Mutating a nanobody against HypA

The target is hydrogenase maturation factor HypA: MHEYSIVASLIDLCEKEAKKHDAKAIKRLEIRVGRLSGIEIHFLEQCFDTFKEETICHDATLVVELCEVVLLCTSCHEQSVVSENHFICPKCHSEDVSMIGGQELHVKSIEIIEDVR

The starting nanobody, numbered sequentially along its chain, is: QLQLVESGGGLVQPGGSLRLSCEASGSIFGILLMAWYRQAPGKQRELVAWISSTGRIYYADSVKGRFTISRDNAKNTVYLQMNSLRPEDTAIYYCAADTFVNYIFVSHWGKGTPVTVSS

The predicted pose of the binder on its target:
Amino acid sequence: MHEYSIVASLIDLCEKEAKKHDAKAIKRLEIRVGRLSGIEIHFLEQCFDTFKEETICHDATLVVELCEVVLLCTSCHEQSVVSENHFICPKCHSEDVSMIGGQELHVKSIEIIEDVR
Amino acid sequence: QLQLVESGGGLVQPGGSLRLSCEASGSIFGILLMAWYRQAPGKQRELVAWISSTGRIYYADSVKGRFTISRDNAKNTVYLQMNSLRPEDTAIYYCAADTFVNYIFVSHWGKGTPVTVSS
């Protein structure tokens, strides 16, 4: 399951960031996931809730922002948001398009809980 | 560029053992996790085991107690010791490395090493 390794990597990244900032815990983790990334968001969220136990992310909330498919038309140079599986420029109807959005998988923000002295 | 090279696959009888190796080279900075996957003919690629940079380990239920993942940080190499092999373990075994570069997740894959368990 690819989602298992993604979650493990996210938690590992959070632990490294927490050490860097002397954080006590992670409060919130926000990620961007493209519609065509191949990631099952519900399963990813379930994996996170399972694997976060006994880690710096134990009390963290995972927030997933779904990113739409964006095409760049190489004929008319317009960018367009399109539905899945329709890789045709909606403005000039060219099939000469590049996908520039929809495959994202990255961290947008990590919110920490600092220790109160 | 990060490169992954698997070795150690082959033909083995049921009940036998093999040790797979995966050496990482090139841009190894930022590797968070290394994993073994396998793909049998006509089946989806499945996770076998992973080891994180902080030492966390996971095994799929189908291999628990038979397979052991380990890491040699001096050699940038991850191993999969496969004991008590069964015909159902027959597959191409792939090494993967997960990275975050500027907070962008990227998976890197080796070419795979075939393992055949047959009488």

Every structure and binding outcome described here is a computational prediction, not a measurement.

Relative to the starting design, Ser107Glu in CDR3 is predicted to bind about the same. Serine only grazes target His2, whereas glutamate hydrogen-bonds to it and rests against target Ile6. The added contacts bring no clear advantage, so the starting design remains the parent sequence.

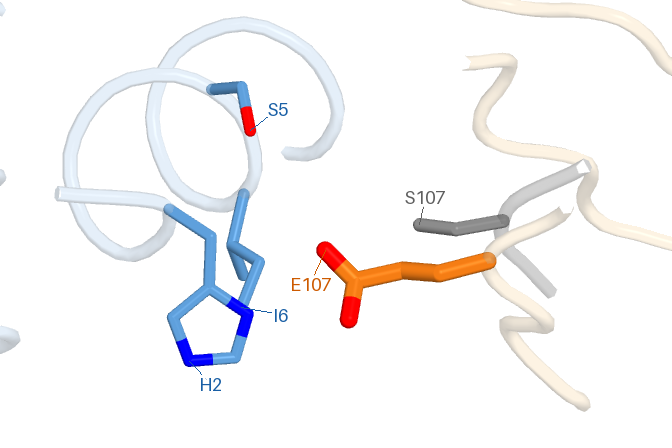
Ser107Glu beside target His2, Ser5 and Ile6, with the old side chain gray, the new one orange and target residues blue. These views use one predicted model apiece and draw its polar contacts as dashes; the text follows the consensus of the predictions, so the two can differ.

After Tyr103Phe in CDR3, the binder is expected to match the parent sequence in affinity. Both residues make a backbone-to-backbone hydrogen bond with target Val107, which needs no side-chain hydroxyl. Tyrosine stays.

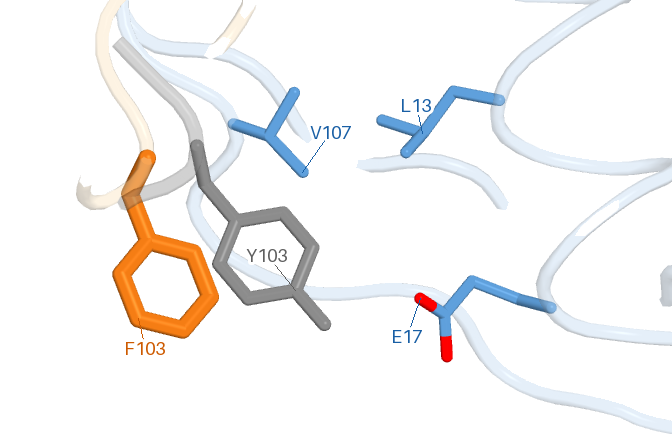
Tyr103Phe with target Leu13, Glu17 and Val107.

For the mutant combining Arg56Leu and Tyr58Phe in CDR2 with Ile104Leu in CDR3, the computed verdict is an impaired binder. In the parent sequence, Arg56 forms salt bridges with target Asp12 and Glu15, Tyr58 meets target Tyr4 and Phe51, and Ile104 touches target His106. The mutant cannot be placed reliably and is dropped. Losing the charge pairing is one plausible cause.

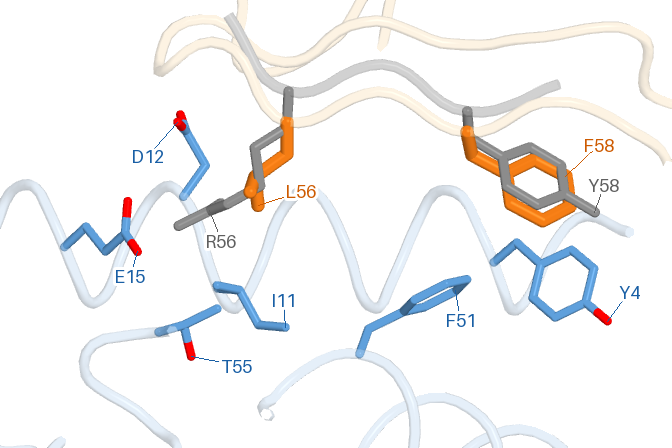
Arg56Leu and Tyr58Phe with target Tyr4, Asp12, Glu15 and Phe51.

Together, Ser52Thr and Tyr58Trp in CDR2 improve predicted binding. Threonine keeps serine's contact with target Asp12 and adds a hydrogen bond to it. Tryptophan offers a broader ring to the same aromatic partners, target Tyr4 and Phe51. Either could account for the gain, and both enter the parent sequence.

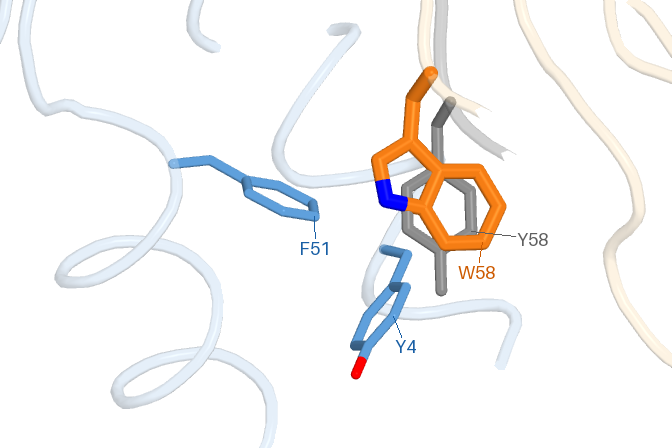
Tyr58Trp with target Tyr4 and Phe51.

The calculations indicate that Ser53Thr in CDR2 disfavors complex formation. Serine hydrogen-bonds to target Asp12 through both backbone and side chain. Threonine keeps the side-chain bond and reaches target Lys16, but the backbone bond disappears, as does binder Leu32's contact with Asp12. The extra methyl may disturb the loop's fit, and serine is retained.

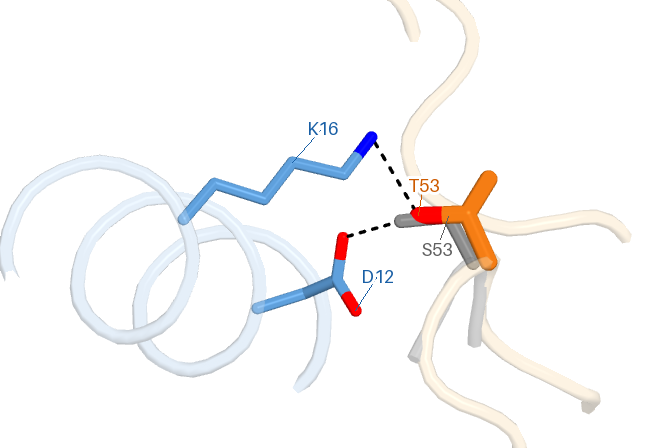
Ser53Thr with target Asp12 and Lys16.

Compared with the parent sequence, Leu33Gln in CDR1 plus Trp58Leu is predicted to bind far worse. Leu33 normally lies against Ser5 and Ala8 of the target helix, and Trp58 against target Tyr4 and Phe51. No dependable pose emerges, perhaps because one nonpolar contact turns polar while the other shrinks. Neither mutation is kept.

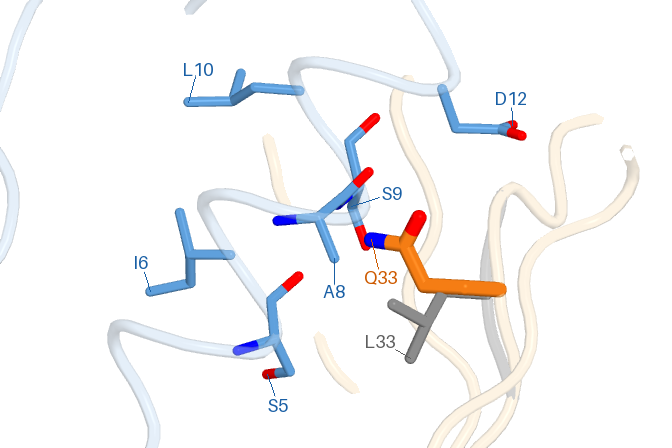
Leu33Gln laid onto the parent's pose, near target Ser5, Ala8 and Ser9.

With Phe105Leu in CDR3, the binder shows a modelled gain in affinity. Phenylalanine contacts target Ile6, Ser9 and Leu105. Leucine trades the first two for target Leu10, while preserving the packing and backbone hydrogen bond with target Leu105. The smaller, branched side chain may fit better between helix and strand. It joins the parent sequence.

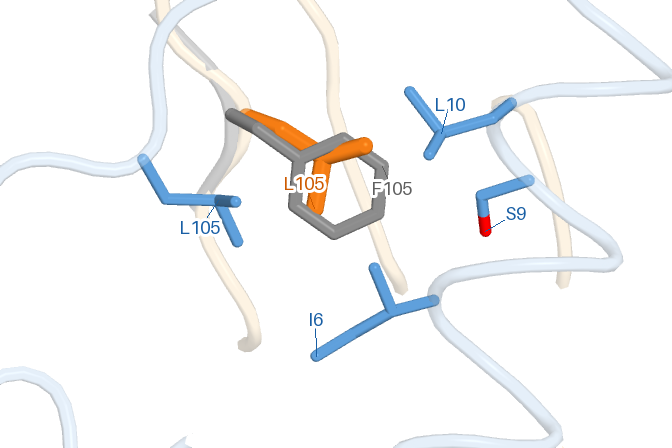
Binder Phe105Leu with target Ile6, Ser9, Leu10 and Leu105.

For Phe29Ser and Leu33Ile in CDR1, together with Trp58Phe, the prediction is a greatly impaired binder. Position 29 has no persistent target contact either way. Ile33 keeps target Ser5 and Ala8 and adds Ser9, while Phe58 holds target Phe51 but loses Tyr4. Binder Thr52 and Thr54 also lose hydrogen bonds to target Asp12. This suggests a loosened CDR2, though no single mutation can be blamed, and all are discarded.

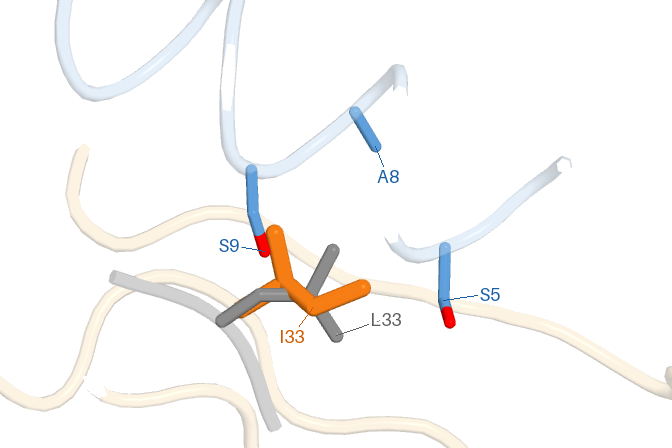
Leu33Ile with target Ser5, Ala8 and Ser9.

Tyr103Leu weakens predicted binding. The backbone bond to target Val107 survives, but binder Thr52 loses its hydrogen bond to target Asp12, and binder Leu105 leaves target Leu10. Since phenylalanine is tolerated here, an aromatic ring may help position the binder indirectly. The parent sequence stands.

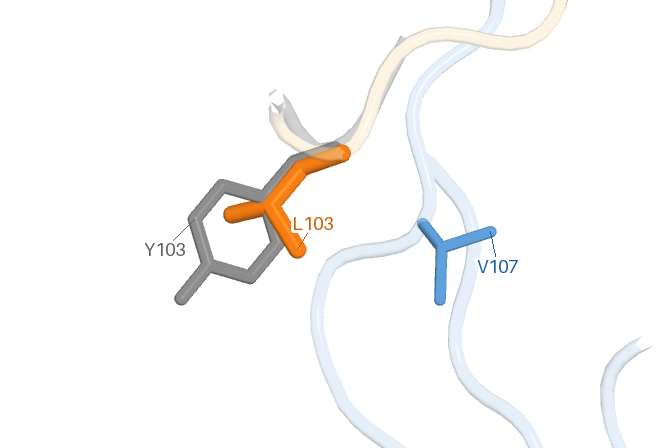
Tyr103Leu with target Val107.

In the calculations, Ser53Pro with the CDR3 mutations Phe100Asp and Ile104Leu strongly disfavors the complex. The binder shifts, and all three positions lose their target partners: Asp12 for position 53, Leu13 and Val107 for 100, and His106 for 104. Proline has neither serine's hydroxyl nor its backbone NH, and aspartate is ill suited to a nonpolar patch, so both may contribute. The mutant is set aside.

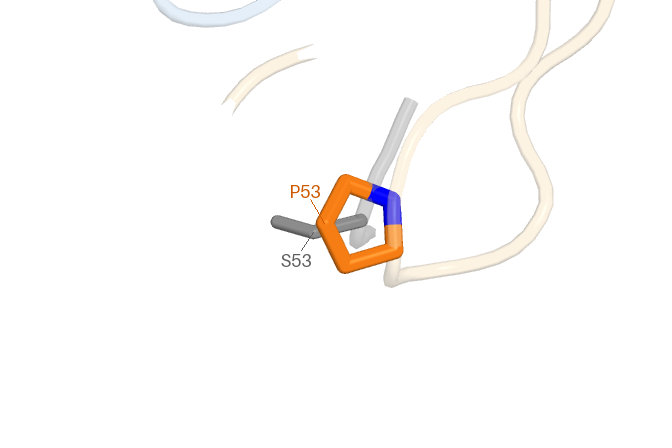
Ser53Pro with the parent laid onto the new pose, where no target residue is close enough to draw.

Against the parent sequence, the mutant carrying Leu32Arg in CDR1, Leu33Asn and Arg56Asn is expected to bind far worse. The two leucines normally cover target Ser5, Ala8, Ser9, Asp12 and Leu13, while Arg56 pairs with target Glu15 and bonds to the backbone of target Glu54. The mutant has no trustworthy pose and is not kept. Replacing nonpolar cover on the helix while removing a salt bridge may explain the loss.

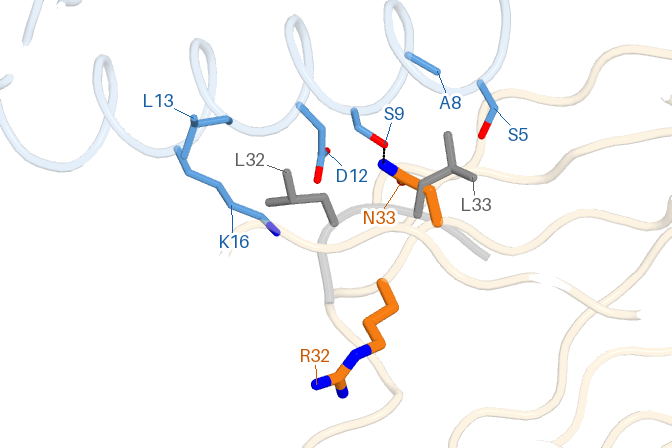
Leu32Arg and Leu33Asn with target Ser5, Ala8, Ser9, Asp12 and Leu13.

After Leu32His, Thr54Asn in CDR2 and Tyr103Ile, the binder shows a large predicted loss in affinity. Locally, little looks amiss: His32 leaves target Ser9 but hydrogen-bonds to Asp12, Asn54 preserves the bonds to target Asp12 and Glu15, and Ile103 keeps the bond to target Val107. Elsewhere, some contacts form, while the Thr52 bond and Leu105 packing lost with Tyr103Leu vanish again. The contacts do not readily explain so large a loss. The parent sequence is unchanged.

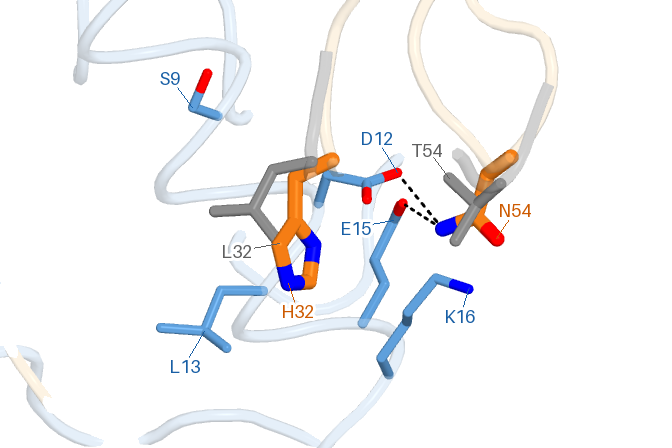
Leu32His and Thr54Asn with target Ser9, Asp12, Leu13, Glu15 and Lys16.

For Ser53Lys with Arg56Lys, the computed verdict is a severely impaired binder. Its placement is too uncertain to assign contacts. Lysine at 53 removes the small hydroxyl group that bonds to target Asp12. At 56 it preserves the charge facing target Glu15 but lacks arginine's flat array of hydrogen-bond donors. Positive charge alone seems insufficient for this acidic patch, and both mutations are dropped.

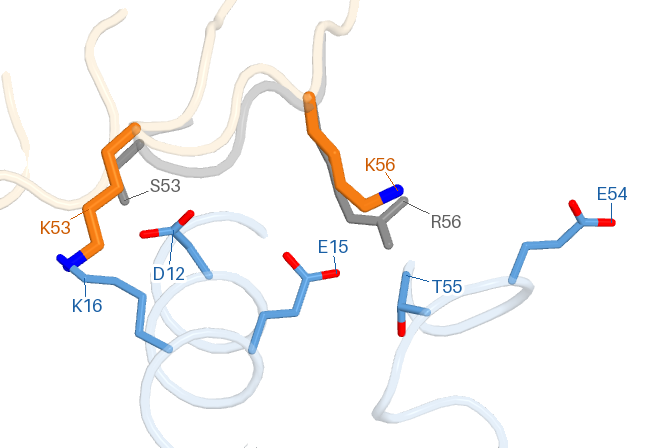
Arg56Lys and Ser53Lys laid onto the parent's pose, near target Asp12, Glu15, Lys16 and Glu54.

Leu32Tyr with Ile104Phe weakens modelled binding. Phe104 still touches target His106, but Tyr32 gives up leucine's contacts with target Ser9, Asp12 and Leu13. The ring may be too bulky for that stretch of helix, although its effect is not isolated. Neither mutation carries forward.

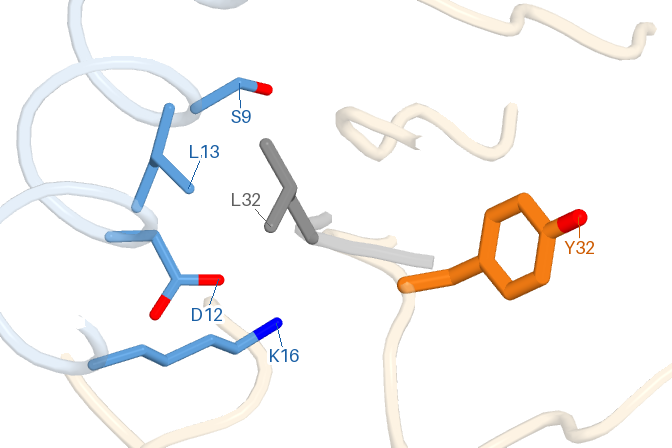
Leu32Tyr with target Ser9, Asp12, Leu13 and Lys16.

The calculations indicate that Ile104Leu alone disfavors complex formation. Both isomers rest on target His106, and binder Trp50 even gains a contact with target Ser5, so the contacts leave this result unexplained. The mutation is not adopted.

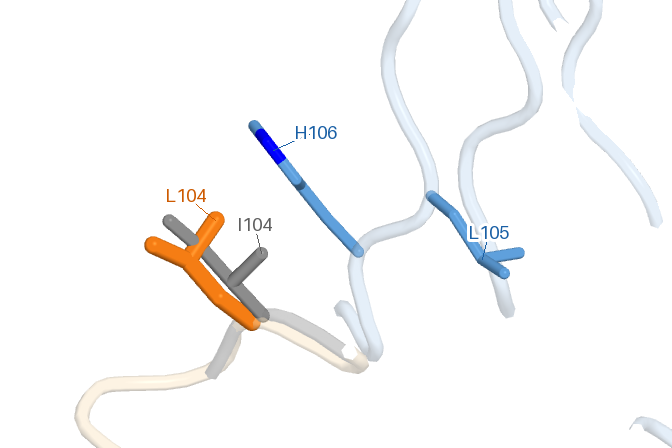
Ile104Leu with target Leu105 and His106.

Relative to the parent sequence, the CDR3 combination Asp98Ile, Phe100Ile and Ile104Glu is predicted to bind better. Ile98 exchanges a hydrogen bond to target Ser9 for broader packing across target Met1, Ser5 and Ser9. Ile100 keeps target Leu13 but releases Val107. Binder Glu104 extends from target His106 to target Glu104 and Leu105, hydrogen-bonding to the latter's backbone, and binder Tyr103 gains a backbone hydrogen bond to target His106. Removing a charge from against the helix and adding bonds along the strand could both help. All three mutations are kept.

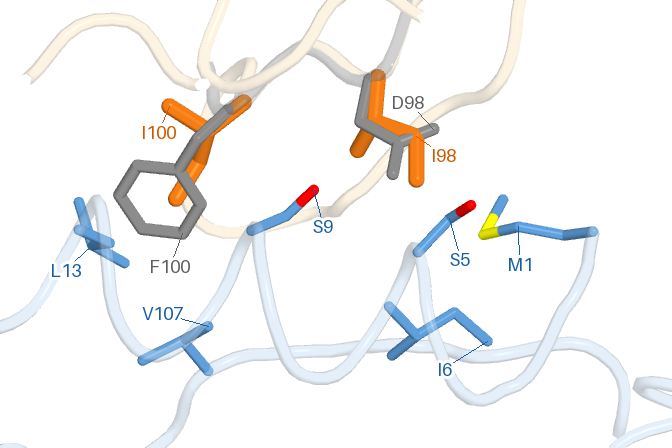
Asp98Ile and Phe100Ile with target Met1, Ser5, Ser9, Leu13 and Val107.

The best design overall carries Ser52Thr, Tyr58Trp, Asp98Ile, Phe100Ile, Ile104Glu and Phe105Leu. It has a confidently modelled interface and is predicted to bind far better than the starting nanobody.

Its sequence is: QLQLVESGGGLVQPGGSLRLSCEASGSIFGILLMAWYRQAPGKQRELVAWITSTGRIWYADSVKGRFTISRDNAKNTVYLQMNSLRPEDTAIYYCAAITIVNYELVSHWGKGTPVTVSS

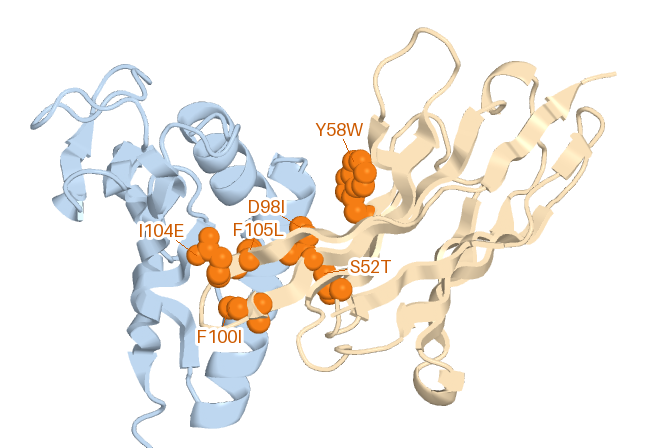
The final complex, with HypA pale blue, the nanobody pale orange and side chains that differ from the start as orange spheres.

The predictions favor a binder that covers HypA's first helix with aliphatic side chains, here at binder positions 32, 33, 98, 100 and 105. Leucine over phenylalanine at 105 is the only gain traced to a single mutation. Around target Asp12 and Glu15, they favor small hydroxyl-bearing residues, binder Thr52, Ser53 and Thr54, backed by Arg56, while binder Trp58 spans target Tyr4 and Phe51. Along the target strand, they favor backbone pairing through binder positions 103 and 105, with an aromatic ring at 103. Glutamate fits at binder position 104, at least alongside Ile98 and Ile100.

The individual substitutions to avoid, by prediction, are threonine at 53 and leucine at 103 or 104. Evidence from combined mutations also argues, less directly, against polar or bulky replacements for Leu32, changes to Leu33 or Arg56, proline or lysine at 53, smaller side chains at 58 and aspartate at 100.